The target is a VapC family toxin from a type II toxin-antitoxin system of Candidatus Planktophila versatilis, possibly just one domain of it. The binding site spans helices, an intervening loop and nearby strand residues.

Target sequence: MLLDSSVLIAILNPEDKHHQIAVDSFSESHRYQFSALSITEVLPAAFKAGTSQAVMGKLLQIATEIIALDSQIAELAASIRVSQGLKTPDAIISASATQTKAQLWTLDAKLAKAHKGARLLA

The binder is an antibody Fv, with heavy (HC) and light (LC) chains each numbered sequentially.

Starting sequences: VH: QVQLQQSAAELARPGASVKMSCKASGYTYTGLGTHWVKQRPGQGLEWIGYIIFEDGKTEYNQNFKDKTTLTADKSSSTAYMQLNSLTSEDSAVYYCARRYPPFPFAYWGQGTLVTVSA VL: DIVLTQSPASLAVSLGQRATISCRASESLLRNGVNTVNWFQQTPGQPPKLLIYGTSALQSGVPARFSGSGSGTDFSLNIHPMEEDDTAMYFCQQKLNGRYTFGGGTKLEIK

Folding the sequences together gives this model.
């Protein structure tokens, strides 16, 4: 499964209104991935708070794989921006899930509608 | 508060079977498994496997595949482990444990002591 | 199966000194930029307690005198300064591909 940044934020923050549903969606039989872009989206608050090492450690516990933005994913993301009208971050996440043949998990209804076969957790 | 309550100590003869339980409370559902860990006296920890309450799926350490049977009762939030064909090497404390993302084995039962003696 | 070899098996350290425990994996644990080594403490008669996750991140409530490091095949747990409450067994753990293994354990005591 490839996790959108919204899902990662929900897991990392116990006070997030979607925390429990995000945690309850995990299974031992699944492998979880996220885009390296999600690190860029998640870590700024941790850097400001001086907790970046701890938050990075938690991200490394969640993932079995972190997907780099390479030229192949970038080209696919550009195509998705045109066909689905997604902004660049969401298009990169959608392209990453497509390229790795992973189901996309998100808390963002717009992304879930745009990405065929996505799972909307809330 | 998540709690894992394990069944009482077992005394058994060689060749017999025992079945122990691990009841979860304060954490009603997850696709995350109940894991089992063996510890012989003065020795390290060995991962046995897991079972998932929701669908009964299991994964076993190959060394324990023929020794153990994992089952679960979703309605009571209870996981079970049966040890078969007991030998003295099966004398150990057996723990159940559960993950809570993003943390690894954050919740542990108190352990069930199994003693195999002739 | 990935084997984790801990060394030493037993270690005695004077109060205030540094304790270092090594964990060596039989193959690299690095997969696509991800390592997954965790450390547990176990006092006699109690279940294991999580100390360190993700190689170097401290669990809540764990004192800053504990630290973890490493990559690939070589990982370590460091305790400095050594205190009386640190007398325990210590285990490393990995979970590559959803399959878990533990190191053989290190008994740490006050010298």
């Amino acid at each position: 499964m490839l996790l959108d940044s919204s899902v990662l934020i929900a897991i990392l923050n116990p006070e997030d209104k979607h925390h429990q549903i995000a945690v309850d969606s995990f299974s031992e039989s699944h492998r979880y991935q996220f885009s390296a872009l999600s690190i860029t989206e998640v870590l700024p608050a941790a850097f400001k708070a001086g907790t970046s090492q701890a938050v990075m450690g938690k991200l490394l516990q969640i993932a079995t794989e972190i997907i780099a933005l390479d030229s192949q994913i970038a080209e696919l993301a550009a195509s998705i921006r045109v066909s689905q009208g997604l902004k660049t971050p969401d298009a990169i996440i959608s392209a990453s899930a497509t390229q790795t043949k992973a189901q996309l998990w998100t808390l963002d209804a717009k992304l879930a509608k745009a990405h065929k076969g996505a799972r909307l957790l809330a | 508060q998540v709690q894992l309550q394990q069944s009482a100590a077992e005394l058994a003869r060689p060749g017999a079977s025992v079945k122990m339980s691990c009841k979860a409370s304060g954490y009603t559902y997850t696709g995350l498994g109940t894991h089992w860990v063996k510890q012989r006296p003065g020795q390290g920890l060995e991962w046995i496997g897991y079972i998932i309450f929701e669908d009964g799926k299991t994964e076993y350490n190959q060394n324990f595949k023929d020794k153990t049977t994992l089952t679960a009762d979703k309605s009571s939030s209870t996981a079970y482990m049966q040890l078969n064909s007991l030998t003295s090497e099966d004398s150990a404390v057996y723990y159940c444990a559960r993950r809570y993302p993003p943390f690894p084995f954050a919740y542990w039962g108190q352990g069930t002591l199994v003693t195999v003696s002739a | 199966d990935i084997v984790l070899t801990q060394s030493p098996a037993s270690l005695a350290v004077s109060l205030g000194q540094r304790a270092t425990i090594s964990c060596r994996a039989s193959e690299s644990l690095l997969r696509n930029g991800v390592n997954t080594v965790n450390w547990f403490q176990q006092t006699p008669g109690q279940p294991p307690k999580l100390l360190i996750y993700g190689t170097s991140a401290l669990q809540s409530g764990v004192p800053a005198r504990f630290s973890g490091s490493g990559s690939g095949t070589d990982f370590s747990l460091n305790i400095h300064p050594m205190e009386e409450d640190d007398t325990a067994m210590y285990f490393c753990q990995q979970k590559l591909n959803g399959r878990y293994t533990f190191g053989g354990g290190t008994k740490l005591e006050i010298k």

Nothing here comes from an experiment: structures and effects on binding are all computed. Initially, HC H35 and R99 engage target E28, CDR-H3 rests against target V23, F26, K58, Q61 and I62, and the LC covers target residues between Q53 and I66. Residues contacted are the target's throughout; binder residues carry HC or LC. Each design is compared with the template, the best so far.

What happens with HC P101F and LC T36N? The modelled interface improves, and this design becomes the template. In CDR-H3, the phenylalanine keeps proline's contacts with V23 and F26 and reaches I11 too. In CDR-L1, where threonine only grazed L60, asparagine rests against it and hydrogen-bonds to its backbone and to Q61. Either mutation could be responsible.

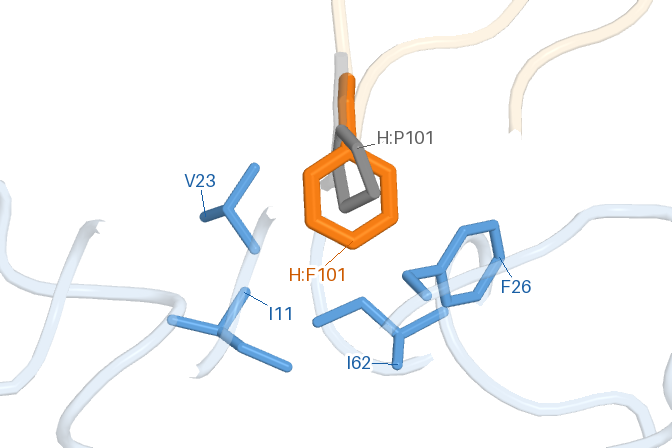
HC P101F with target I11, V23, F26 and I62, showing the old side chain in gray, the new in orange and target residues in blue. The close-ups each come from a single predicted structure, whose polar contacts are dashed; only those that persist from model to model count as bonds in the text.

How do HC L32Y and LC Y53W fare? Predicted affinity falls sharply. The CDR-H1 tyrosine hydrogen-bonds to the V23 backbone but gives up leucine's contact with F26. The framework tryptophan keeps K58 and Q61 while losing G57. HC R99 also loses its bond to the Q61 backbone, so the added bulk may disturb the fit.

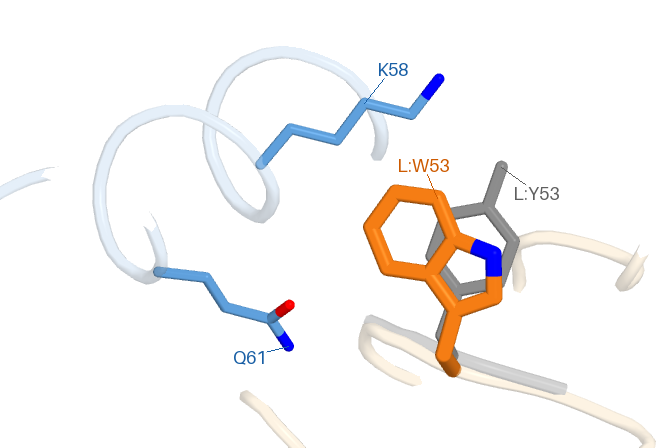
LC Y53W with target K58 and Q61, the old binder laid onto the new pose.

What about HC L32F, G33Y and R99K together? The design is far inferior by the score, and the model cannot place it reliably. In the template, HC L32 touches F26 and E28, the HC G33 backbone bonds to E28, and HC R99 links E28 with the Q61 backbone. A ring replacing glycine may crowd this region, though no mutation is isolated.

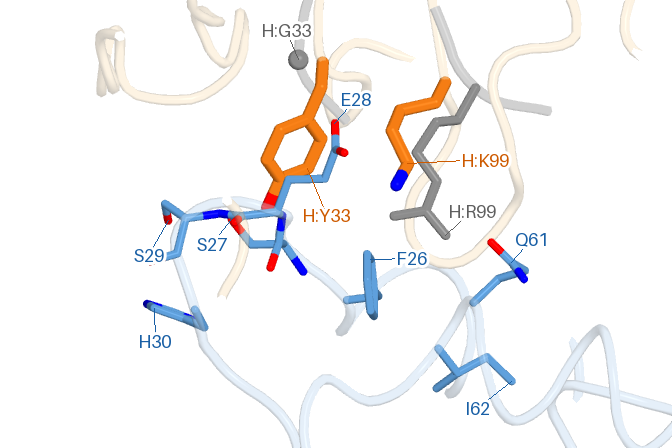
HC G33Y and R99K near target F26, E28 and Q61, the variant laid onto the earlier design's pose.

What does HC P104L do alone? It is predicted to boost binding and joins the template. Leucine has less contact with Q61 than proline had, so the benefit is probably indirect. HC F101 leaves F26 for L12, P14 and H19, suggesting that removing a rigid proline lets CDR-H3 settle differently.

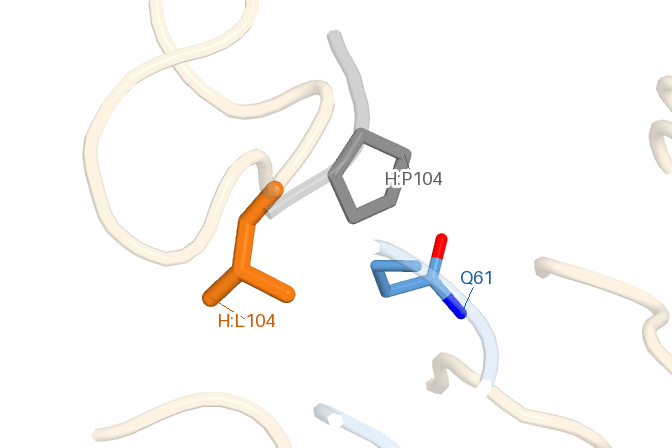
HC P104L beside target Q61.

Where do HC F103M and LC G54R lead? The modelled interface deteriorates badly, leaving no dependable pose. The phenylalanine lay against I11, V23, F26, Q61 and I62, while the CDR-L2 glycine skimmed G57, L60 and Q61. Arginine may not fit so close to that helix, or flexible methionine may replace the ring poorly.

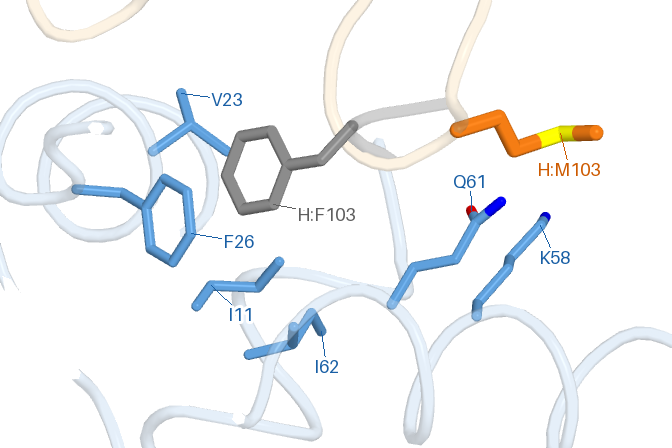
HC F103M with target I11, V23, F26, K58, Q61 and I62.

And tyrosines at two positions, HC I52Y and LC N36Y? They are predicted to diminish binding greatly, and the pose becomes uncertain. The CDR-H2 isoleucine sat against E28 and S29, and the asparagine bonded to the L60 backbone and Q61. Either ring could be too large for such close quarters.

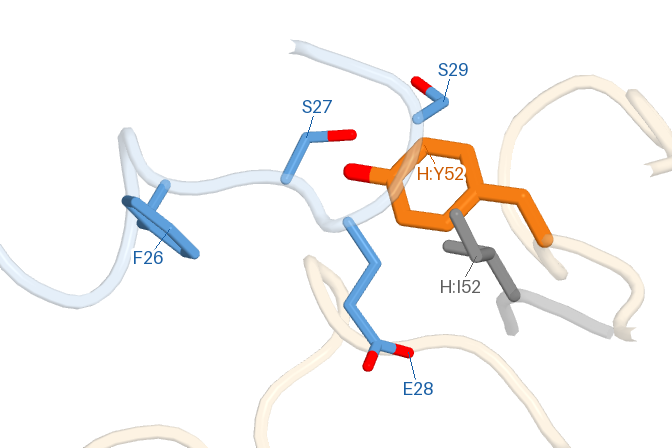
HC I52Y beside target F26, S27, E28 and S29.

What comes of LC N97D in CDR-L3? Predicted affinity is essentially unchanged, so the template stays. A backbone hydrogen bond to target R31 gives way to a salt bridge with it. The charges match, but the cost of shedding water may cancel the gain.

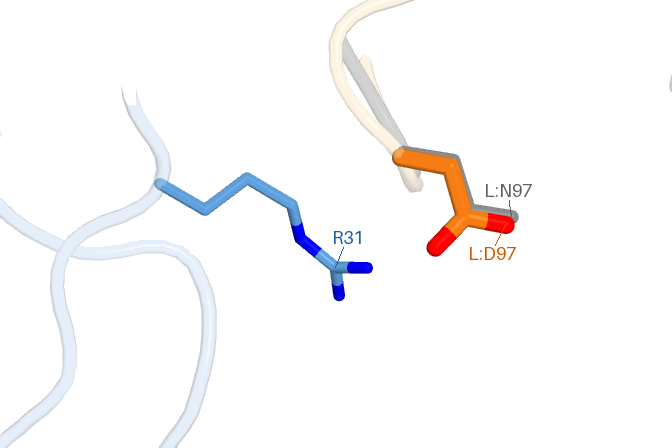
LC N97D beside target R31.

How does the pair HC P102A and F103V compare? It is far inferior by the score. Alanine keeps K58 and adds I62, but valine merely brushes K58 and Q61, leaving the ring's hydrophobic partners behind. HC F101 also loses L12, P14 and H19. Lost bulk, a looser loop or both could be the cause.

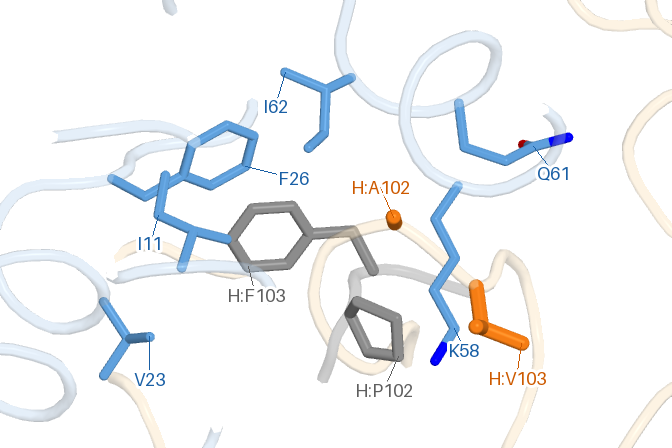
HC P102A and F103V with target I11, V23, F26, K58, Q61 and I62.

What follows from HC F101L? The modelled interface deteriorates. Leucine contacts V23 and F26 instead of I11, L12, P14 and H19, and HC F103 loses V23 and F26 in turn. Because this mutation comes alone, it makes a good case for the ring's longer reach at HC 101.

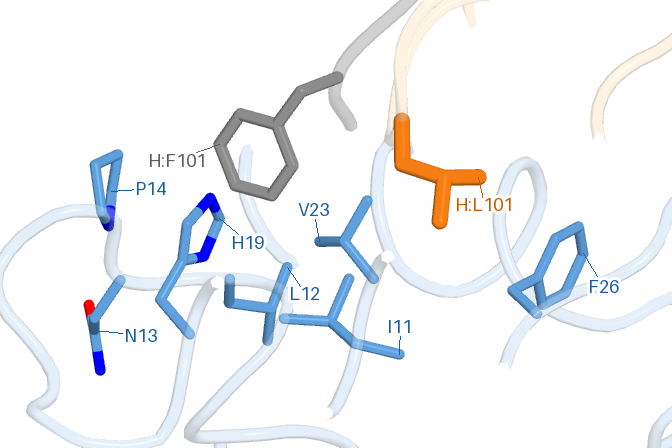
HC F101L with target I11, L12, P14, H19, V23 and F26.

What is the effect of LC S56A in CDR-L2? The modelled interface holds about level, and the serine stays. Its hydrogen bond to Q53 becomes a simple touch from alanine, so that bond seems to be worth little.

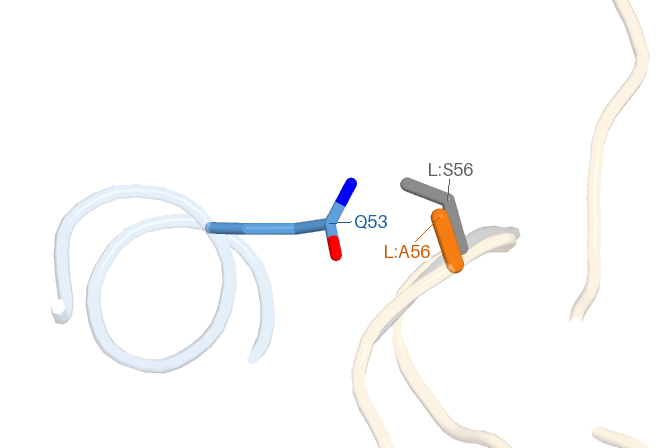
LC S56A beside target Q53.

Suppose HC F103I is combined with LC N97D? Predicted affinity rises, and both enter the template. Aspartate again pairs with target R31. Isoleucine trades the ring's broad contacts for K58, while HC F101 returns to F26, leaving L12, P14 and H19, and HC R99 also reaches F26. Since LC N97D alone was neutral, isoleucine probably matters, alone or in combination, though the contacts do not clearly explain why.

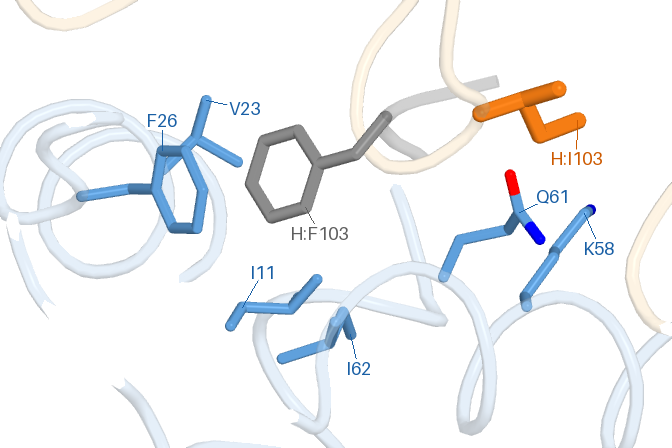
HC F103I with target I11, V23, F26, K58, Q61 and I62.

What do HC E54K, HC Y100R and LC R31K bring? The design is superior by the score and takes over as the template. None of the old side chains had a lasting contact, and among the new ones only HC K54, in CDR-H2, grazes D24. Elsewhere, LC V34 gains A63. Added positive charge may suit the acidic D24 and E28, but direct contacts explain little.

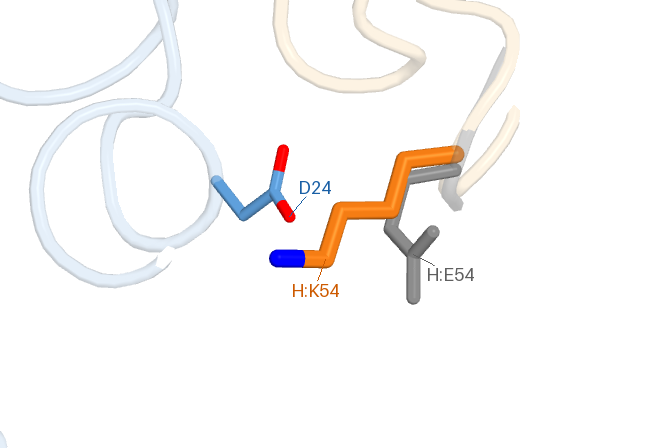
HC E54K near target D24.

What if the mutations are HC L104P, LC K31R and LC D97G? Predicted affinity falls. Proline still touches Q61 but loses the backbone hydrogen bond that leucine now makes, plausibly because it has no amide hydrogen. Glycine forfeits the salt bridge to target R31, and LC 31 stays out of contact. LC N32 also loses its backbone bond to I66. The result agrees with the earlier preference for leucine, without isolating it.

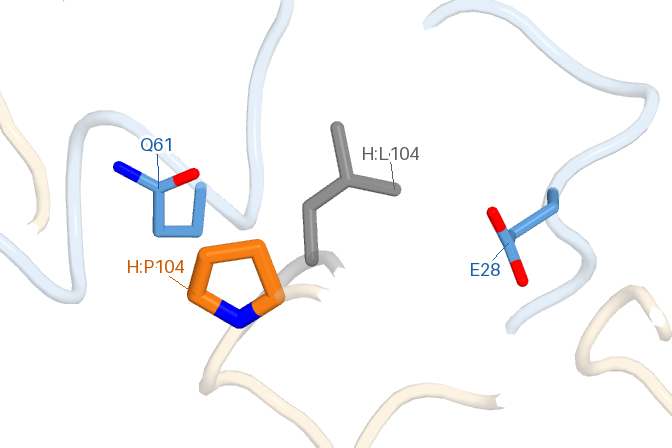
HC L104P with target E28 and Q61.

How do HC D55S, HC R99K and LC D97E perform? They are predicted to diminish binding. Serine drops a faint contact with S29, and glutamate preserves the bridge to target R31. Lysine still pairs with E28 but no longer bonds to the Q61 backbone. That is a plausible cause, since arginine's broad, forked end can serve both partners.

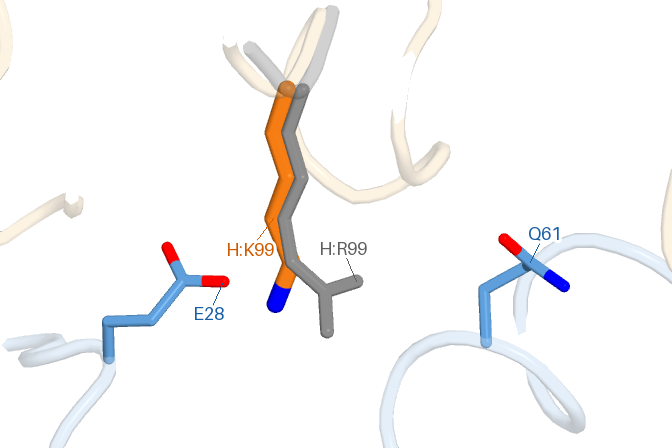
HC R99K with target E28 and Q61.

What about the isomer swap HC I52L? The score barely moves, and isoleucine is retained. Leucine only brushes S27, E28 and S29, where isoleucine sat firmly against the latter two. This position apparently tolerates a change of shape at the same size.

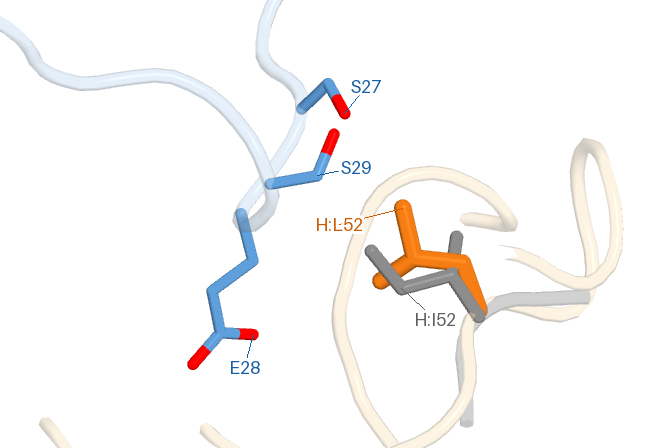
HC I52L beside target S27, E28 and S29.

What results from HC Y29H with F101V? The design is inferior by the score. In CDR-H1, histidine keeps tyrosine's V23 contact and adds hydrogen bonds to the backbone of V23, D24 and F26. Valine keeps V23 and F26 but misses I11. As with leucine, shrinking HC 101 may be the cost, although histidine cannot be ruled out.

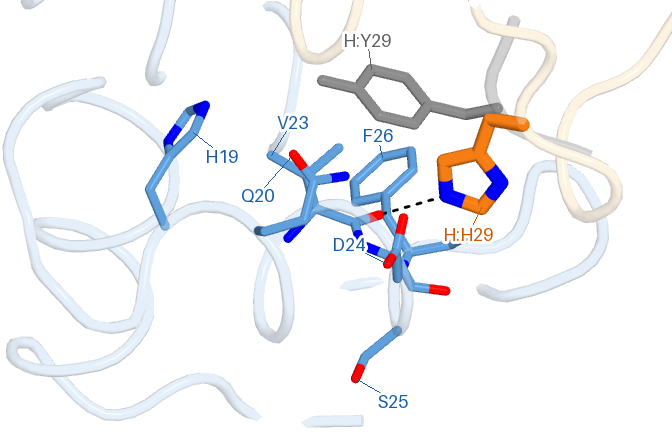
HC Y29H with target V23, D24 and F26.

How does CDR-L1 respond to LC N32D and N36G? The modelled interface deteriorates. Aspartate keeps the backbone bond to I66 but puts a negative charge beside E65. Glycine gives up asparagine's bonds to L60 and Q61, although LC K95 now reaches the L60 backbone. Repulsion and lost hydrogen bonds could both contribute.

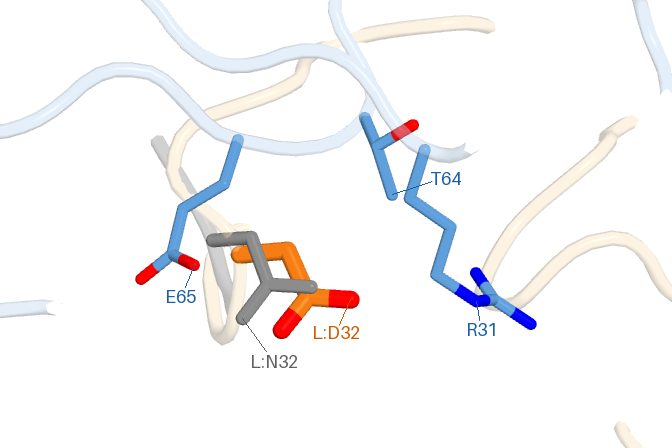
LC N32D with target R31, T64 and E65.

The best design overall carries HC E54K, Y100R, P101F, F103I and P104L with LC R31K, T36N and N97D. It is far superior to the start by the score, and its interface is modelled with confidence.

Final sequences: VH: QVQLQQSAAELARPGASVKMSCKASGYTYTGLGTHWVKQRPGQGLEWIGYIIFKDGKTEYNQNFKDKTTLTADKSSSTAYMQLNSLTSEDSAVYYCARRRFPILFAYWGQGTLVTVSA VL: DIVLTQSPASLAVSLGQRATISCRASESLLKNGVNNVNWFQQTPGQPPKLLIYGTSALQSGVPARFSGSGSGTDFSLNIHPMEEDDTAMYFCQQKLDGRYTFGGGTKLEIK

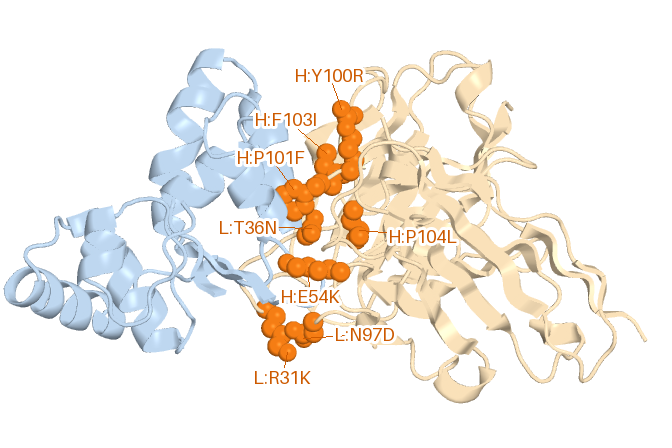
The final complex, with the target in pale blue, the binder in pale orange and side chains that differ from the start as orange spheres.

So what does this target want? The predictions favor an aromatic ring at HC 101 over I11, V23 and F26, followed by proline and isoleucine against K58 and by leucine at HC 104. They favor polar partners for E28 and Q61: arginine at HC 99 spans both, HC H35 and the HC G31 and G33 backbones hold E28, and LC N36 and N38 hold Q61. Neutral LC N32 and hydrophobic LC V34 cover E65 and I66. Extra positive charge on the HC may help, whereas the bond to Q53 and the salt bridge to target R31 seem to add little individually.

The predictions argue against shrinking HC 101 or restoring proline at HC 104. From combined mutations only, they also caution against lysine at HC 99, an acid beside E65, glycine at LC 36, and bulkier residues at HC 32, 33 and 52 or LC 36, 53 and 54.